The target is a DUF1902 domain-containing protein from Alcaligenaceae, possibly one domain of a longer chain. The binder is an 85-residue minibinder.

Target sequence: MYRVGLPFWKQVARAGLRVSFRVDVSYDKEAQVYLATSPDLKGFIVEAASMDELAREANEVVCMLMETKLHSSKAKAEPIYHHIGAAVASA

Starting binder: HHPPKIININGYPIPGYKLSKKNREYIEEIIKEMKKEEIIQLIIDLILLIILFFYFVKKNGISKEVLKIFLILFLDMLKDIIDNQ

Predicted starting complex, target first:
Amino acid sequence: MYRVGLPFWKQVARAGLRVSFRVDVSYDKEAQVYLATSPDLKGFIVEAASMDELAREANEVVCMLMETKLHSSKAKAEPIYHHIGAAVASA
Amino acid sequence: HHPPKIININGYPIPGYKLSKKNREYIEEIIKEMKKEEIIQLIIDLILLIILFFYFVKKNGISKEVLKIFLILFLDMLKDIIDNQ
Repeated sequence: MYRVGLPFWKQVARAGLRVSFRVDVSYDKEAQVYLATSPDLKGFIVEAASMDELAREANEVVCMLMETKLHSSKAKAEPIYHHIGAAVASA
Repeated sequence: HHPPKIININGYPIPGYKLSKKNREYIEEIIKEMKKEEIIQLIIDLILLIILFFYFVKKNGISKEVLKIFLILFLDMLKDIIDNQ
């Protein structure tokens, strides 16, 4: 899969090819929430009380960001989760 | 009353729970920097497209199909620059 932020990634996504982006997941003990951010997809920020909720919120945010950046509702971007001090949901 | 989960600010989806009055100015500044970085990347991609086009034409000659593909991509990237406002 072609990574978001590489040259022509928007054109690749608009052509119907799958694109991916890295997601850094951590747990904030003080706020008791999981936090997901991305070094690739700028503006991707999600907080949720559980990993299941995080994944659902992440899907909504990805869809909105793709519509904003690509002016299209049909592009698919796949998150690739990386763990920073928090558990990542396996299901 | 349930706050909105995601609010769009200057084309960016922001989680509603982060939009305290104190955070709004900070978030808007971060979005400005993200848009600036996106514009720079778009300009670099446009320059690269032009270089690849001339290289391809020099090697393989020009045709109606090649020109059409270049124009589609060029206009697509130009629209991205315009819409990044």

The target's site has two main regions. One comprises the loop residues P7 and F8 and the nearby helix bearing K10, Q11 and R14. The other joins the K42–G43 loop, a strand carrying I45 and E47, and a helix running through V61, M64, L65, T68 and K69 toward H71.

All structures and outcomes here are computed from a model of the interface, and none is measured. Mutations always refer to the binder, and each variant is compared with the template, the best design up to that point.

We begin with K5E/P15A/D76S/M77F. On the target, the binder's K5 pairs with E57, P15 rests on I45, D76 bonds to Q11 and R14, and M77 lies against F8 and Q11. Predicted binding is weaker. E5 finds no stable partner and S76 only grazes the target, although A15 gains a backbone hydrogen bond to target I45. The lost charge pairs may outweigh that gain.

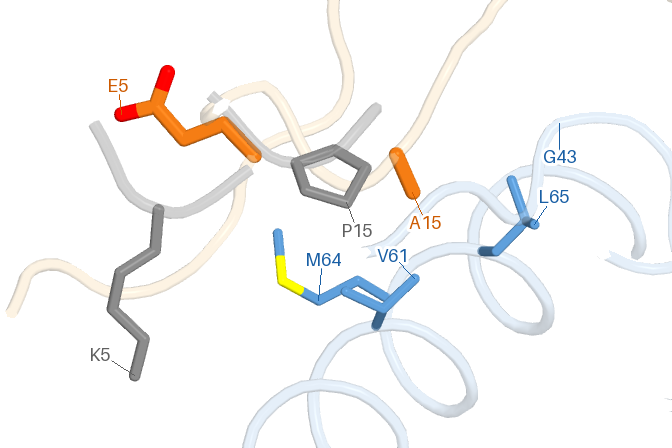
P15A and K5E near target G43, V61, M64 and L65, with the old binder overlaid on the new pose; old side chains are gray, new ones orange and target residues blue. In every panel, a dashed line is a polar contact in that particular model; the text goes by what most predictions agree on, which may be fewer bonds.

P15A/M77I changes the proline on target I45 and the methionine on target F8 and Q11. It outperforms the start in silico and becomes the template. A15 forms a backbone hydrogen bond with target I45, while I77 confines itself to target F8. Unlike proline, alanine has a backbone NH to donate, a plausible advantage beside a strand, though either mutation could be responsible.

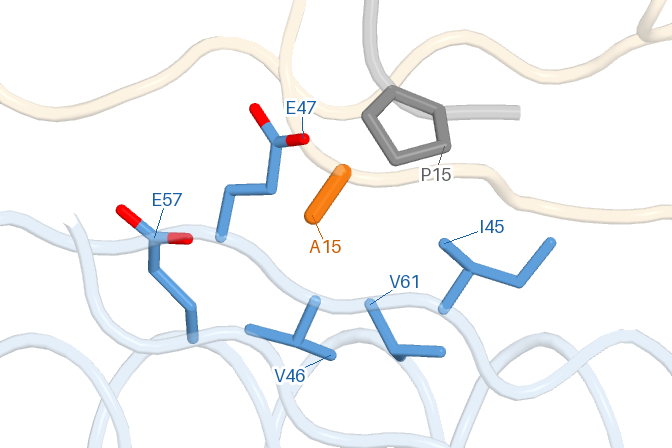
P15A with target I45, V46, E47, E57 and V61.

D83E/N84L alters the binder's second helix, where D83 leans on target H71 and N84 has no consistent contact. Predicted affinity rises, and both mutations are carried forward. E83 hydrogen-bonds to target H71, perhaps helped by its longer reach, while L84 remains unengaged. The pose also shifts, bringing binder I6, Y12 and P13 to target L65, K69 and T68, respectively.

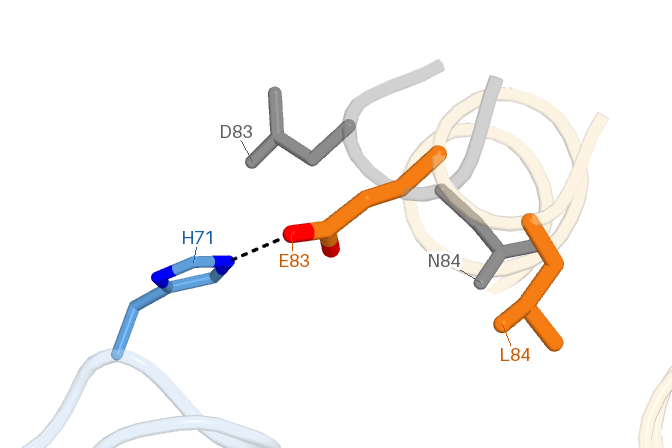
D83E and N84L with target H71.

In P13I/Y17F, the strand proline being replaced sits on target T68, and the tyrosine skims target E47. The pair is computed to be strongly unfavorable. I13 touches target L65 and T68, but binder I6 leaves L65, and binder Y12 and E38 lose their bonds to target K69. Proline may help hold its neighbors in position.

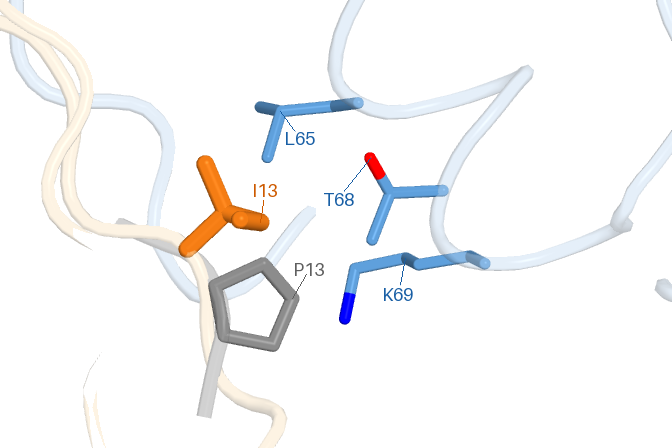
P13I with target L65, T68 and K69.

Next is I6V/I14L/Y17R/L49I. The binder's I6 covers target M64, L65 and T68, I14 and Y17 brush target G43 and E47, and L49 meets target F8. This variant is inferior by the score. V6 reaches only M64, and binder A15 loses its backbone bond, which in the template goes to target G43. Reduced hydrophobic coverage is one possible cause.

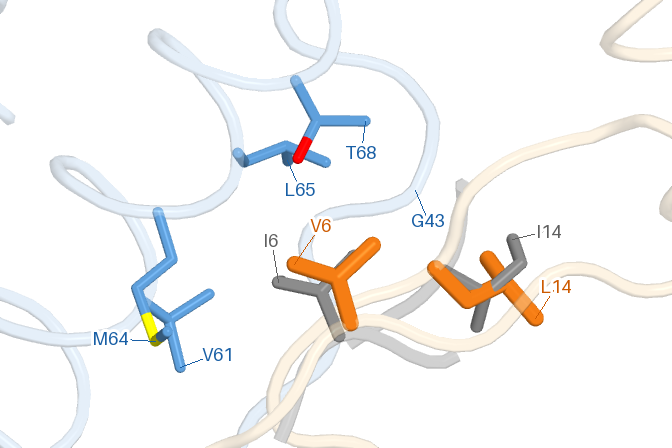
I6V and I14L with target G43, V61, M64, L65 and T68.

L42A/L49K changes two leucines in the binder's first helix, one just reaching target K10 and the other pressed against target F8. Predicted affinity falls sharply. The model cannot place this binder reliably, so no new contacts can be read. Burying a lysine charge among the nonpolar groups around F8 would probably be costly.

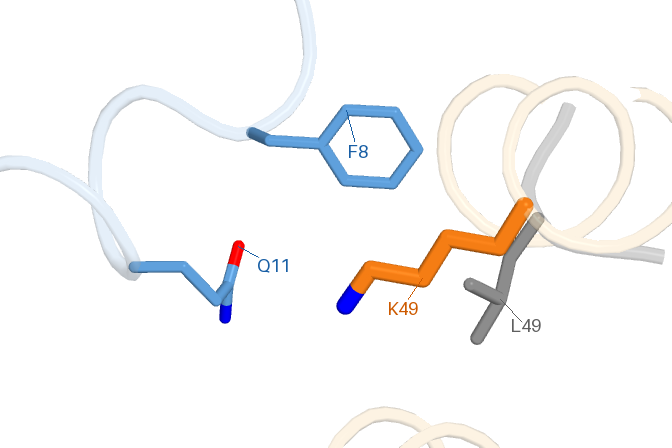
L49K, overlaid on the earlier pose, with target F8 and Q11.

Consider K5L/I14V/S20T/M34W. In the template, K5 and S20 have no lasting target contact, while I14 and M34 graze target G43. The variant is superior by the score and becomes the template. W34 lies against target K42 and G43, whereas L5, V14 and T20 make faint contact or none. A broad indole suits a lysine's aliphatic stem and the exposed backbone of glycine, making W34 a likely contributor, though it is not isolated here.

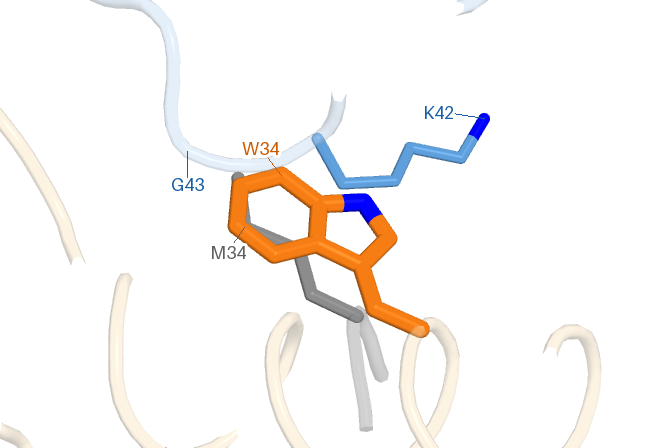
M34W with target K42 and G43.

D45E/I77M addresses the aspartate that touches target P7 and F8 and hydrogen-bonds to the F8 backbone, along with the isoleucine on F8. It underperforms in silico. E45 keeps those interactions and M77 adds target Q11, but binder E37 and E38 lose their salt bridges to target K42 and K69. The longer side chains may subtly alter how the helices sit.

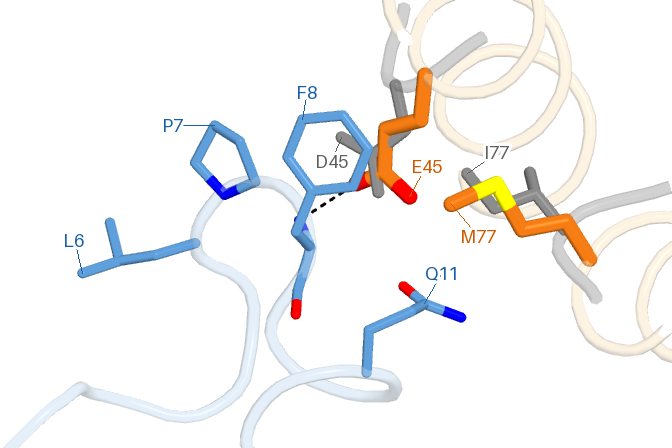
D45E and I77M with target L6, P7, F8 and Q11.

A15N/D45S replaces that same aspartate and the alanine that bonds to the target G43 backbone and touches target V61. Predicted binding is weaker. N15 adds a hydrogen bond to the backbone of target I45, and S45 retains the bond to target F8 but leaves P7. The contacts do not clearly explain the decline, and an extra hydrogen bond is evidently no guarantee of improvement.

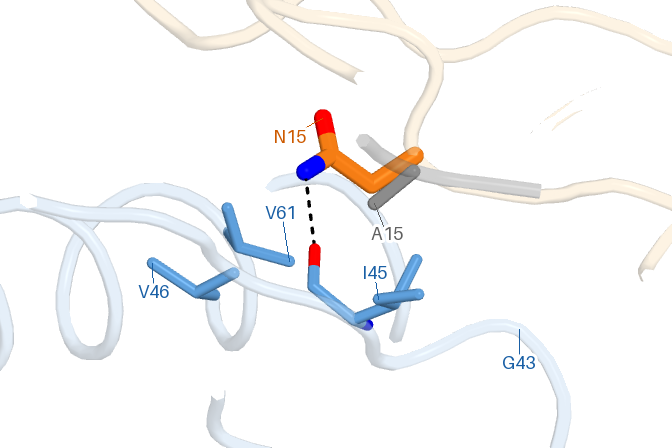
A15N with target G43, I45, V46 and V61.

With I6V/V14Q, the outgoing isoleucine spans target M64 and L65, and the outgoing valine lightly touches target G43 and I45. Predicted affinity falls. Q14 makes no persistent contact, and V6 again holds M64 without L65. Valine, one carbon smaller, appears too short to bridge both.

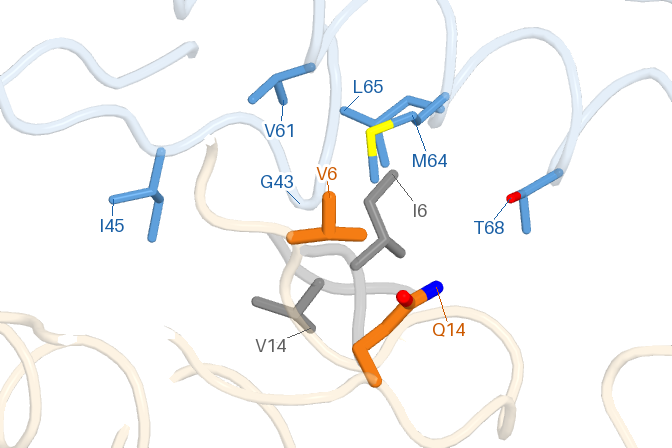
I6V and V14Q with target G43, I45, V61, M64, L65 and T68.

I6W/D76Y puts aromatic rings in place of the isoleucine on target M64 and L65 and the aspartate bonded to target Q11 and R14. The variant is markedly inferior by the score. Both rings merely skim the target, and binder A15 loses its backbone bond to target G43. Bulk apparently cannot substitute for a matching shape or charge.

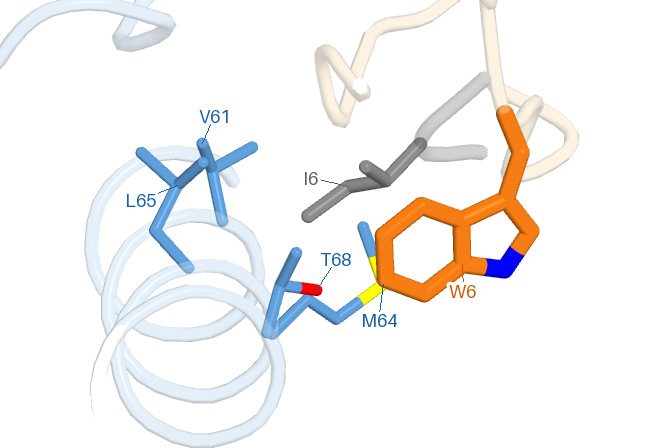
I6W with target V61, M64, L65 and T68.

L19H/W34S changes the leucine beside target E47 and the tryptophan over target K42 and G43. It is computed to be unfavorable. H19 stays on E47, but S34 touches only K42, and new contacts elsewhere, including a hydrogen bond from binder T20 to E47, do not compensate. This is consistent with a broad side chain being useful at position 34.

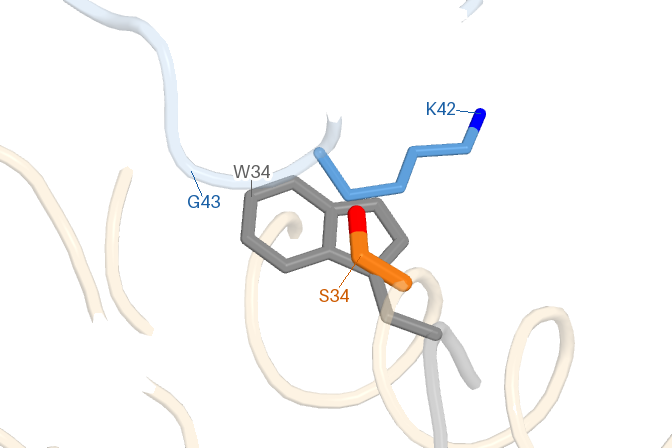
W34S with target K42 and G43.

In L48D/D80E, the original leucine covers target P7 and F8, and the original aspartate pairs with target R14. Predicted binding is much weaker. E80 forms salt bridges to both K10 and R14 of the target, but D48 loses P7 and sets a carboxylate against F8. Stripping water from a charge on this nonpolar patch is the likelier penalty.

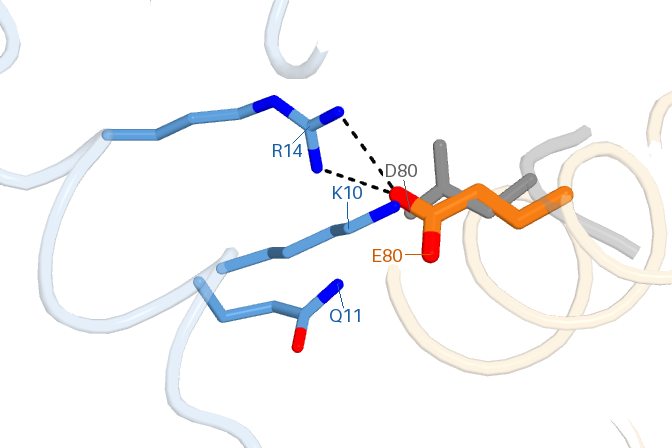
D80E with target K10, Q11 and R14.

P4F/A15D alters two loop residues: P4 rests on target E60 and V61, and A15 contacts target G43 and V61. Predicted affinity falls steeply. The pose moves, F4 lands on target E47, D15 disengages, and binder Y12 loses target K42 and K69. A large ring and a new charge may both fit poorly where compact residues met V61.

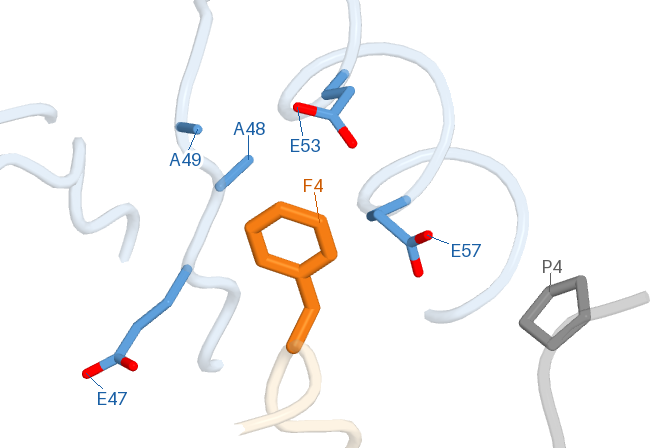
P4F, with the old binder overlaid on the new pose, near target E47, A48, A49, E53 and E57.

W34D/E38W/L48Y/D80K touches both regions. On the target, the binder's W34 covers K42 and G43, E38 pairs with K69, L48 covers P7 and F8, and D80 pairs with R14. The variant underperforms severely in silico, and no dependable pose emerges. Removing the acidic partners of K69 and R14, and facing R14 with a lysine, could contribute, but the effects cannot be separated.

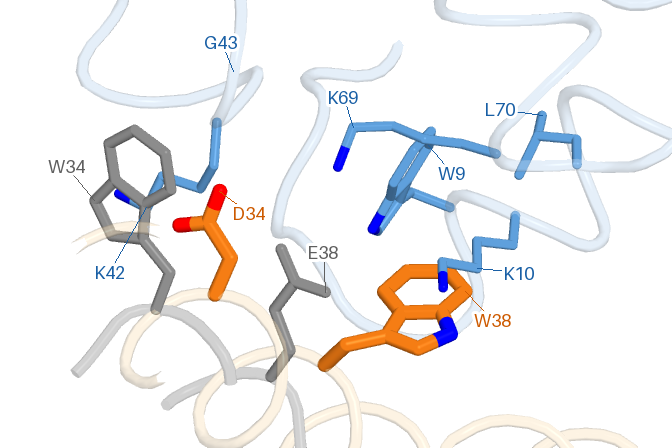
E38W and W34D, overlaid on the earlier pose, with target W9, K10, K42, G43, K69 and L70.

I6K/E38G/L73K/D80E replaces the isoleucine on target M64 and L65, the acids paired with target K69 and R14, and a leucine at the edge of target Q11. The combination is computed to be highly unfavorable. Its placement is too uncertain to assign contacts. Lysine is a poor chemical match for the M64–L65 patch, and glycine may both remove a salt bridge and loosen the helix.

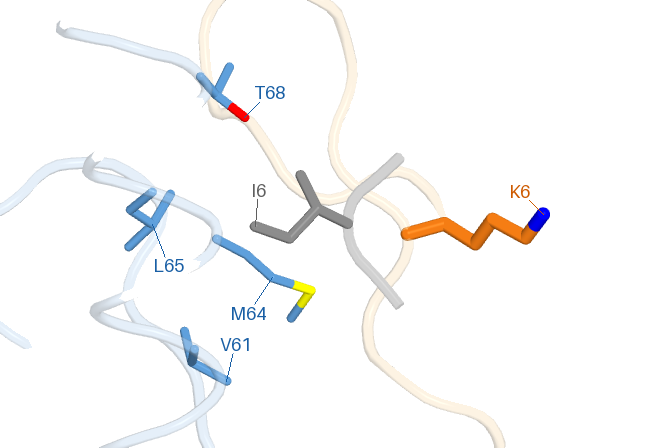
I6K with target V61, M64, L65 and T68.

I77Y/E83Y substitutes tyrosines for the isoleucine on target F8 and the glutamate hydrogen-bonded to target H71. Predicted binding is far weaker. Y83 touches H71 without that bond, and Y77 spreads onto target Q11, while binder D76 loses its hydrogen bond to Q11 and its salt bridge to target R14. The ring at position 77 may crowd its neighbor.

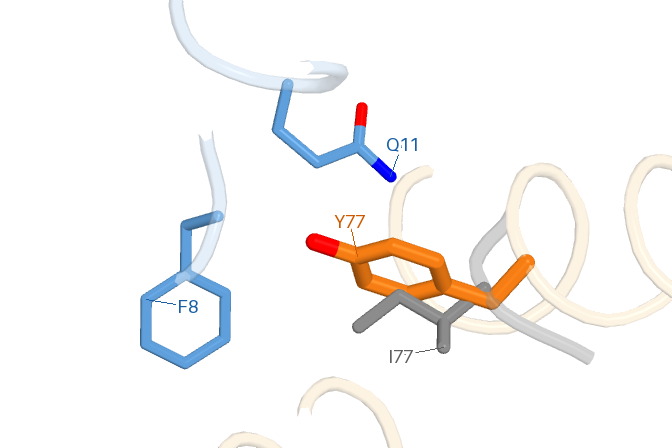
I77Y with target F8 and Q11.

D76N/E83Q turns two acids into amides, with D76 bonded to target Q11 and R14 and E83 to target H71. The variant is inferior by the score. Q83 preserves its hydrogen bond, whereas N76 makes only glancing contact. Since asparagine nearly matches aspartate in shape, the charge at position 76 probably matters, as the serine and tyrosine variants also suggest.

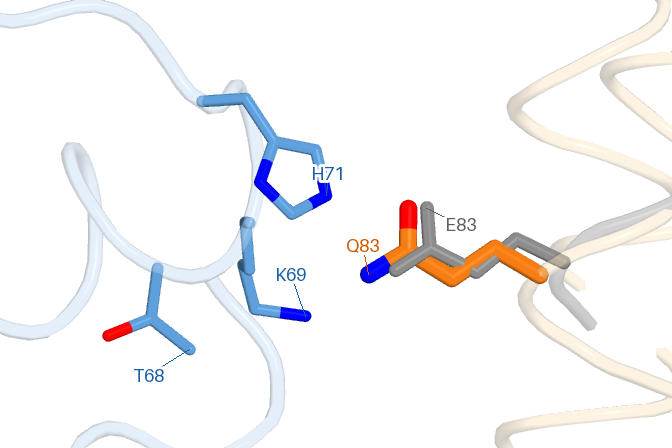
E83Q with target T68, K69 and H71.

I6V/P13A trims the isoleucine on target M64 and L65 and the proline now nestled against target L65, T68 and K69. Predicted affinity falls. V6 once more misses L65, A13 hardly reaches the target, and binder Y12 loses its hydrogen bond to target K69. That bond also vanished in the P13I variant, suggesting that proline helps position the strand.

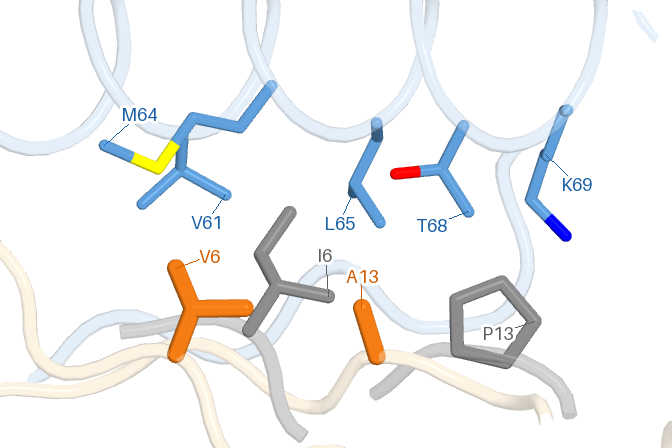
P13A and I6V with target V61, M64, L65, T68 and K69.

The best design overall therefore carries K5L/I14V/P15A/S20T/M34W/M77I/D83E/N84L. It has a confidently modelled interface and much stronger predicted binding than the start.

Final binder: HHPPLIININGYPVAGYKLTKKNREYIEEIIKEWKKEEIIQLIIDLILLIILFFYFVKKNGISKEVLKIFLILFLDILKDIIELQ

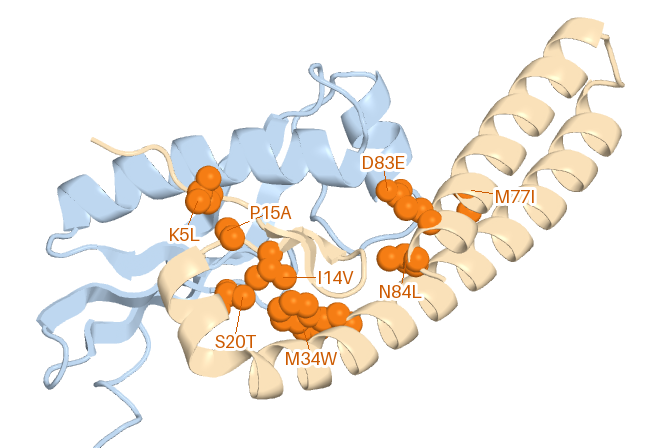
The final complex, with the target pale blue, the binder pale orange and side chains that differ from the start as orange spheres.

What does this target want? Because the mutations came in groups, individual preferences remain inferences. Around target P7 and F8, the predictions favor aliphatic packing from binder L48, L49, L52 and I77, with binder D45 hydrogen-bonding to the F8 backbone. On the target helix from V61 to K69, they favor compact nonpolar residues at binder P4, I6 and P13, with isoleucine preferred to valine at position 6 and Y12 bonding to K69. Beside target G43 and I45, they favor the small A15 and G16 making backbone hydrogen bonds, and a broad W34 over target K42 and G43.

Around these patches, the predictions favor acids: binder E37 for target K42, E38 for K69, D76 and D80 for R14, and E83 for H71. They argue against charges at binder positions 6, 15, 48 and 49, aromatic bulk at 4, 6, 76 and 77, replacing P13, and giving up the negative charge at 76.